Researcher: How does an antibody grip a small protein whose surface mixes acidic helical side chains with exposed loop backbone? Charges and polar groups give up water on binding, so they need suitable partners. The target is a copper chaperone from Candidatus Kryptonia, and the binder is an antibody Fv, numbered sequentially along each chain.

Target: MNKLTLTVEGMTCHHCEMTIEKAVKQLKNVVSAKADHMNKTLEIIYTGELKIDDVKQKVEEVGYKVLV

Starting design: VH: QVQLKQSGPGLVQPSQSLSITCTVSGFSLTEHTVHWVRQSPGKGLEWLGVIYTLGRANYNTPFTSRLSINKDNSKSQVFFKMNSLQSNDTAIYYCARLAGPGTRAFDYWGQGTLVTVSA VL: DILLTQSPVILSVSPGERVSFSCRASQSVFNHLHWYQQRTNGSPRLLIKYASTLVDGIPSRFSGSGSGTDFTLSINSVESEDIADYYCQQGLGLPLTFGAGTKLELK

The predicted pose of the binder on its target:
Amino acid sequence: MNKLTLTVEGMTCHHCEMTIEKAVKQLKNVVSAKADHMNKTLEIIYTGELKIDDVKQKVEEVGYKVLV
Amino acid sequence: QVQLKQSGPGLVQPSQSLSITCTVSGFSLTEHTVHWVRQSPGKGLEWLGVIYTLGRANYNTPFTSRLSINKDNSKSQVFFKMNSLQSNDTAIYYCARLAGPGTRAFDYWGQGTLVTVSA
Amino acid sequence: DILLTQSPVILSVSPGERVSFSCRASQSVFNHLHWYQQRTNGSPRLLIKYASTLVDGIPSRFSGSGSGTDFTLSINSVESEDIADYYCQQGLGLPLTFGAGTKLELK
């Protein structure tokens, strides 16, 4: 299994974390997602291929921003 | 300094299309989303849709069949097109910028485009 | 869709009085509730974000409070330039939704 860790801007609470995690889990090949508003991180465990632009789009759709 | 300036027609005949161009300055369309909101006597302020930084759009469900939002990042322009206008589409149409990640509040608005659909 | 209910429809007050605007959400929006002022012929102007954070450039006589489903915008001493319509908006989920507004009039 593969791991991707991204910086996410705009998270202020656990609700923000849960919202992002649920959105990212909708993507194909994602096994788990963990967001941390204190560290501003999103950690994704996945199989196969995961395009970073698809993650960026999902996060933006729920109102947050992935920093590269 | 952030500005959103709108163009487009004032009077539209029934069944015609509406096109509005929102020209932005003071920020990049690659870093901020732009939303469209209209204001009408019947429904008040109504969110219509968004153009995301990567170029995808999302539309409020009632408008999915007749609304198209596109942009040109290099020209700092967002294009709003809505087809098949009827009298209840008479409204002031706004483009607006999100204040920042996590907020989903609109800190800057265009001046509005009054669209009147004749009866 | 998250419904926002504003009350009353019209507020009539004298200059210098304190006024409060109510917004109630059909479900919890946590603190994702924002307030706008709209003067006649003007575009909406963001006053308060996140229920209680005053936007830069907005006079300190404006304040906001509440969380969850019940929110209040207050003006502690109304001035003549405050004659406008006031709207709440939730930012929690799409579609983004607005209240129907409260009109502020001076007596």

Modeller: All structures and binding changes here are computed, and none is measured. Each variant is compared with the reference, the best design so far.

Researcher: Would light V55A be a step backward for this binder?

Modeller: No, the prediction is more like standing still. Neither valine nor alanine at this CDR-L2 position keeps steady contact with the target, so the starting design remains the reference.

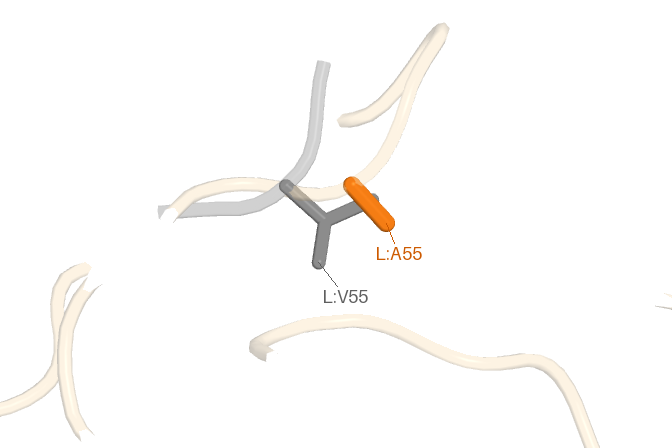
Light V55A, with no target residue near enough to draw; close-ups show the old side chain in gray, the new in orange and target residues in blue. Dashes in these pictures mark polar contacts in a single prediction; the description keeps to bonds found in a majority of the models.

Researcher: Does light F30G favour binding or disfavour it?

Modeller: It is predicted to disfavour it. The CDR-L1 phenylalanine rests against target H15, and glycine has no side chain to maintain that contact. The lost ring probably explains the decline, and F30 stays.

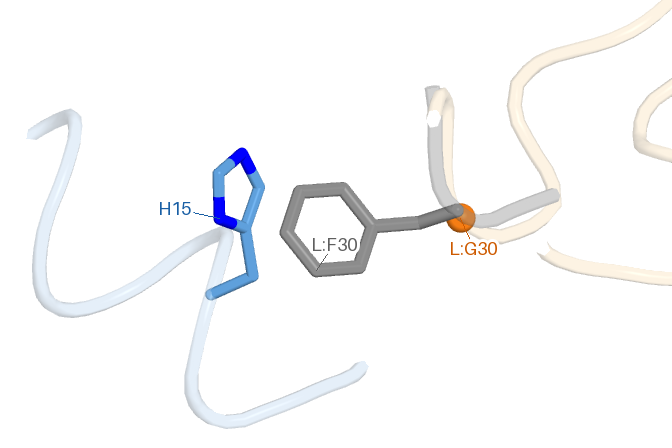
Light F30G beside target H15.

Researcher: Consider heavy G102Q. Does it raise, lower, or preserve binding?

Modeller: It lowers predicted binding sharply. This CDR-H3 glycine makes a backbone-to-backbone hydrogen bond with target G63, whereas the variant cannot be placed reliably on the target. Such a close approach may leave no room for a side chain, or require a bend that suits glycine. G102 is kept.

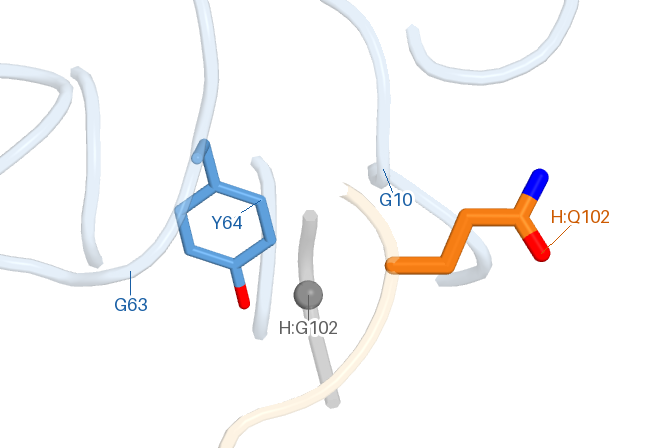
Heavy G102Q laid onto the earlier design's pose, with target G10, G63 and Y64.

Researcher: Is binding lower or higher after heavy N58S?

Modeller: Higher, by prediction, and this variant becomes the reference. Neither residue at this CDR-H2 position touches the target steadily, so the contacts do not explain the gain.

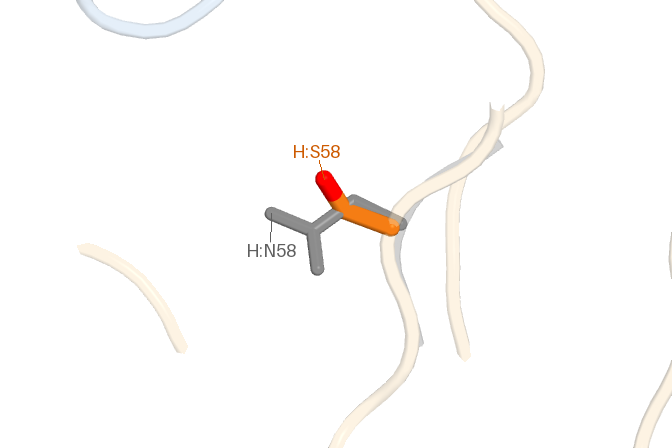
Heavy N58S, with no target residue close enough to draw.

Researcher: Would heavy R104Y be a step backward?

Modeller: No, a predicted step forward, and it is carried on. In the reference, this CDR-H3 arginine hydrogen-bonds to the backbone of target E61 and lies against V62 and G63. Tyrosine keeps those contacts and adds a hydrogen bond to the G63 backbone. A stiffer, neutral side chain may suit this helix end, offering a polar tip without the cost of burying a charge.

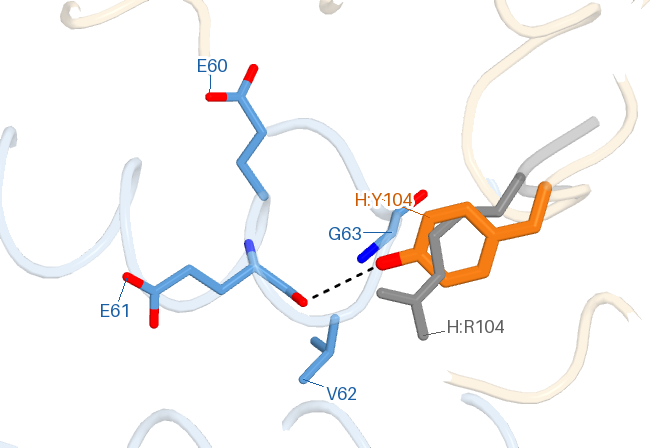
Heavy R104Y with target E60, E61, V62 and G63.

Researcher: Does heavy E31Y favour binding or disfavour it?

Modeller: The model says it disfavours it, so E31 stays. In the reference, this CDR-H1 glutamate forms a salt bridge with target K65, alongside a backbone hydrogen bond. Tyrosine keeps the backbone bond and leans on the lysine, but cannot pair with its charge, which likely matters. Heavy P101 also loses contact with target Y64.

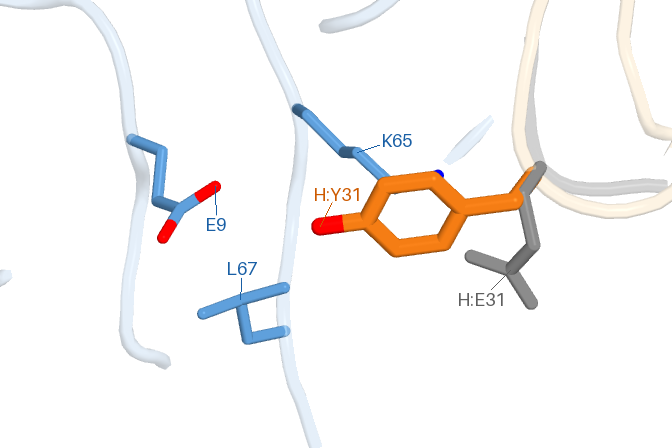
Heavy E31Y with target E9, K65 and L67.

Researcher: Consider light F30Y. Does it raise, lower, or preserve binding?

Modeller: It roughly preserves predicted binding, and the reference is unchanged. Either ring sits against target H15, and the hydroxyl brings no apparent benefit. Heavy P101 loses its contact with target Y64 here too, at no clear cost.

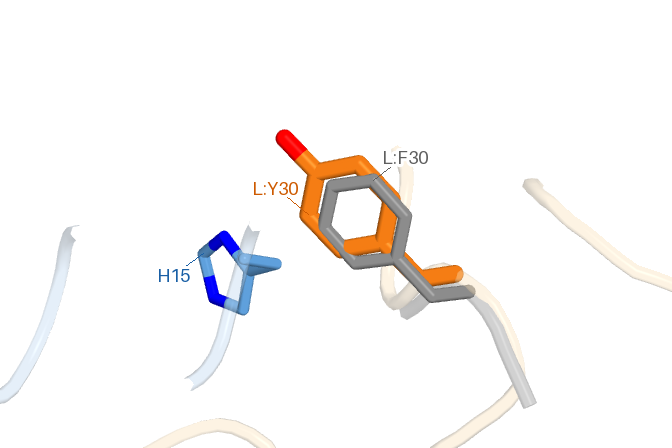
Light F30Y next to target H15.

Researcher: Is binding lower or higher after heavy L54A?

Modeller: Much lower in the model, so leucine remains. This CDR-H2 side chain lies against target D53, while alanine only grazes E60. The salt bridge from heavy E31 to target K65 and the contact of heavy Y52 with target Q57 also disappear. Leucine's bulk may help seat the neighbouring loops on the target.

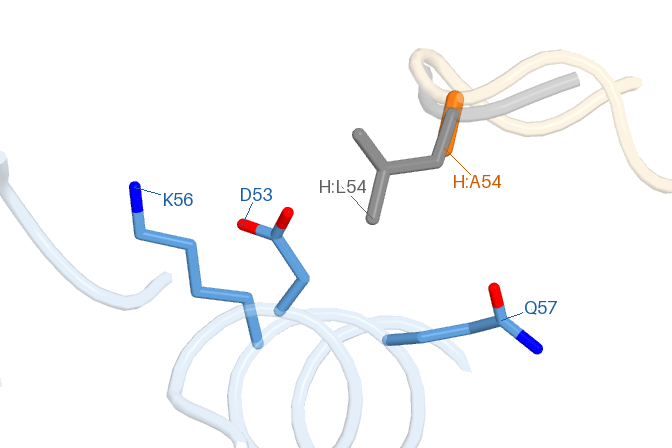
Heavy L54A with target D53, K56 and Q57.

Researcher: Would heavy R56F be a step backward?

Modeller: Yes, predicted binding worsens greatly, and the replacement is dropped. The CDR-H2 arginine rests on target Q57, and phenylalanine touches both Q57 and E61. However, heavy E31 loses its salt bridge, heavy T33 leaves target E60, and heavy Y52 leaves Q57. A rigid, nonpolar ring may fit this acidic helix poorly, disturbing more than it adds.

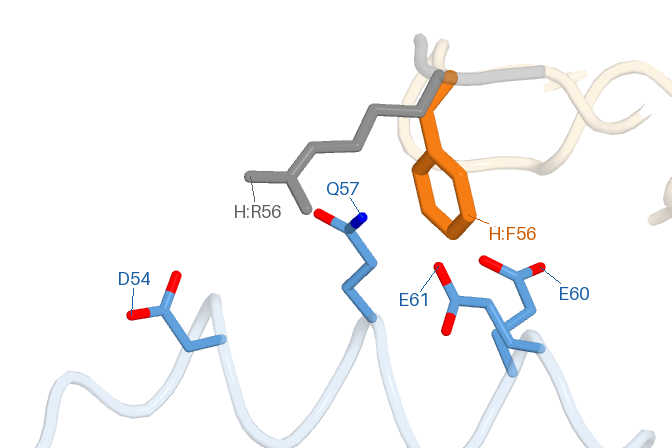
Heavy R56F with target D54, Q57, E60 and E61.

Researcher: Does heavy G100Q favour binding or disfavour it?

Modeller: It favours it computationally, giving a new reference. Neither residue at this CDR-H3 position holds a steady target contact, and neighbouring P101 loses touch with target Y64. Replacing glycine could restrain the loop, but the contacts offer no explanation.

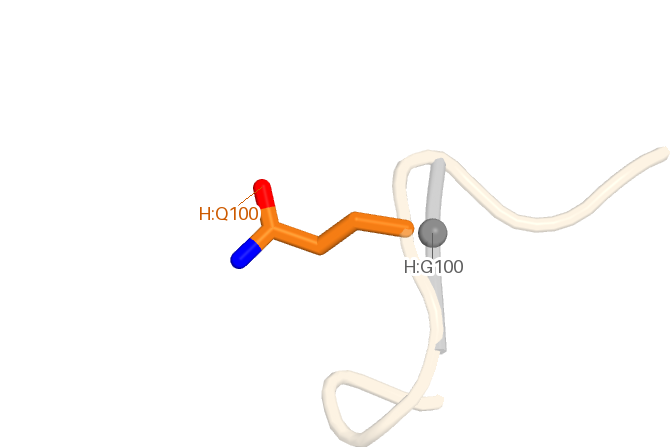
Heavy G100Q, with no target residue within drawing range.

Researcher: Consider light L94Y. Does it raise, lower, or preserve binding?

Modeller: It lowers predicted binding by a large margin, so L94 is retained. Both residues merely brush target E61 from CDR-L3. Heavy P101 actually regains target Y64, and heavy Y104 gains a hydrogen bond to the target V62 backbone. The contacts leave the loss unexplained.

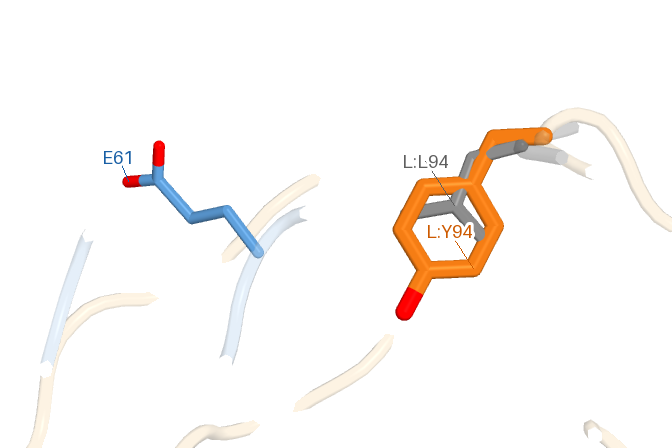
Light L94Y near target E61.

Researcher: Is binding lower or higher after light F30Y on the present reference?

Modeller: Neither; the prediction is essentially the same, and phenylalanine stays. Both rings again meet target H15. Taken with the glycine variant, this suggests that the ring matters and the hydroxyl is optional.

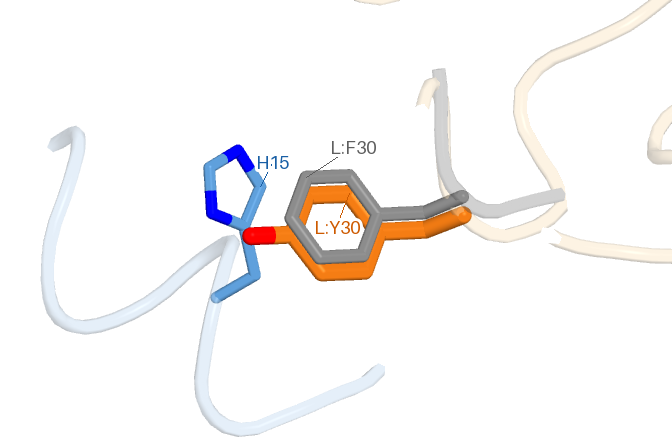
Light F30Y alongside target H15.

Researcher: Would heavy L98I be a step backward?

Modeller: No, a step forward in the model, and it enters the reference. Neither isomer contacts the target steadily, but heavy P101, farther along CDR-H3, recovers target Y64. Isoleucine branches closer to the backbone and may adjust the loop's shape. That is tentative, since the P101 contact comes and goes without tracking the outcomes.

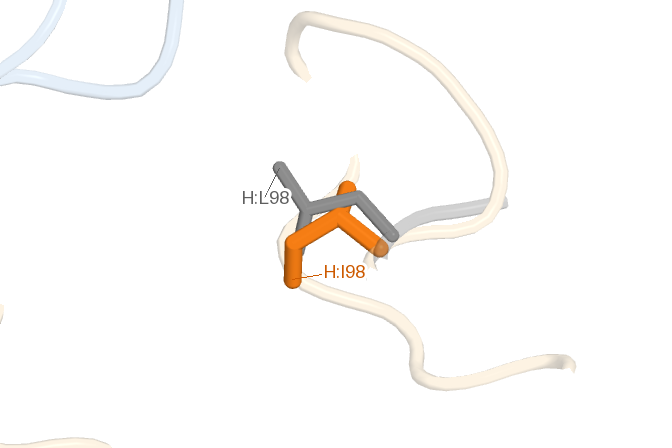
Heavy L98I, with no target residue near enough to show.

Researcher: Does heavy T33S favour binding or disfavour it?

Modeller: It is expected to disfavour it, so T33 stays. The CDR-H1 threonine fits against target E60, which serine scarcely reaches, and the salt bridge between heavy E31 and target K65 is lost. Threonine's methyl group probably helps settle the loop against the helix.

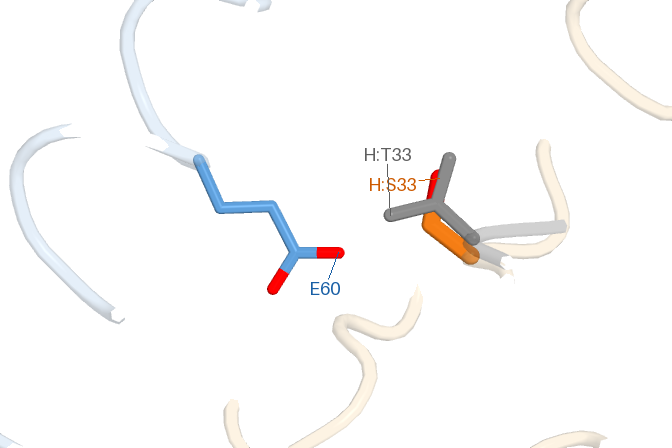
Heavy T33S beside target E60.

Researcher: Consider heavy R56S. Does it raise, lower, or preserve binding?

Modeller: It lowers computed binding, though less than phenylalanine did against an earlier reference, and R56 is kept. Serine trades arginine's packing against target Q57 for a hydrogen bond to it. Both replacements remove a long, positive side chain near target D54 and E61, so reach or general charge attraction may matter, although arginine shows no salt bridge.

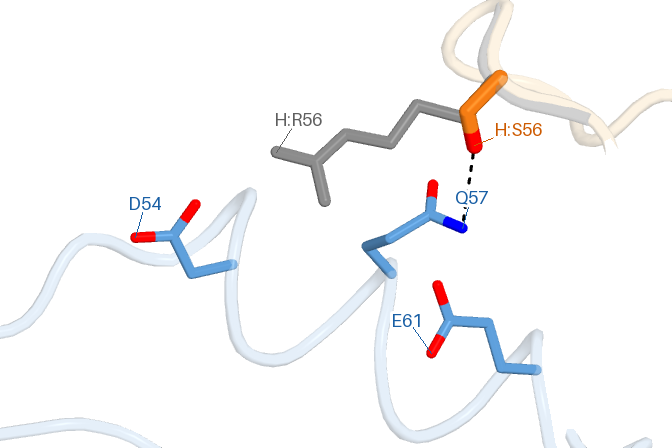
Heavy R56S with target D54, Q57 and E61.

Researcher: Which design comes out best overall?

Modeller: The one carrying heavy N58S, L98I, G100Q and R104Y, with the light chain unchanged. It is predicted to bind far better than the start, and its modelled interface is confident.

Final design: VH: QVQLKQSGPGLVQPSQSLSITCTVSGFSLTEHTVHWVRQSPGKGLEWLGVIYTLGRASYNTPFTSRLSINKDNSKSQVFFKMNSLQSNDTAIYYCARIAQPGTYAFDYWGQGTLVTVSA VL: DILLTQSPVILSVSPGERVSFSCRASQSVFNHLHWYQQRTNGSPRLLIKYASTLVDGIPSRFSGSGSGTDFTLSINSVESEDIADYYCQQGLGLPLTFGAGTKLELK

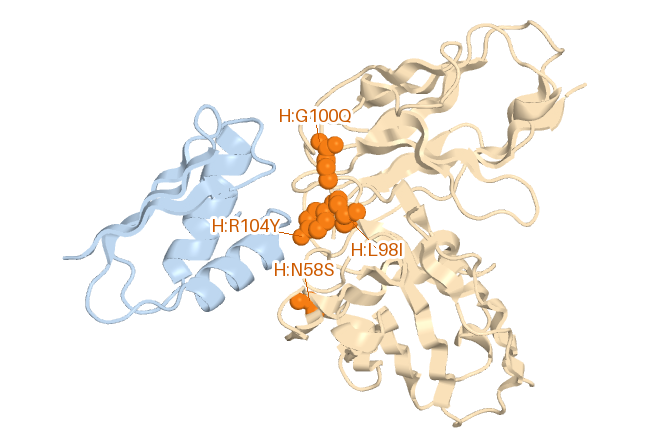
The final complex, with the target pale blue, the binder pale orange and side chains that differ from the start as orange spheres.

Researcher: What does this target want from a binder?

Modeller: The predictions favour close cover of the helix running through target D53, Q57, E60 and E61. That means leucine's bulk at heavy 54, threonine at heavy 33 and a long, positive arginine at heavy 56. Heavy Y52 lies along this helix and heavy T53 hydrogen-bonds to E60, though neither is tested by replacement.

At the helix end and the following loop, they favour backbone hydrogen bonds from heavy G102 and Y104, with an acid at heavy 31 for target K65. Heavy P101 covers target E9, Y64 and K65. Target H15 suits an aromatic ring at light 30, and light L92 also touches it in the final design. Heavy S58, I98 and Q100 are favoured without steady contacts of their own.

The predictions argue against glutamine at heavy 102, rings at heavy 31, heavy 56 or light 94, and trimming heavy 33, heavy 54, heavy 56 or light 30. An added contact alone is a poor guide, because several variants gain one and still lose predicted binding.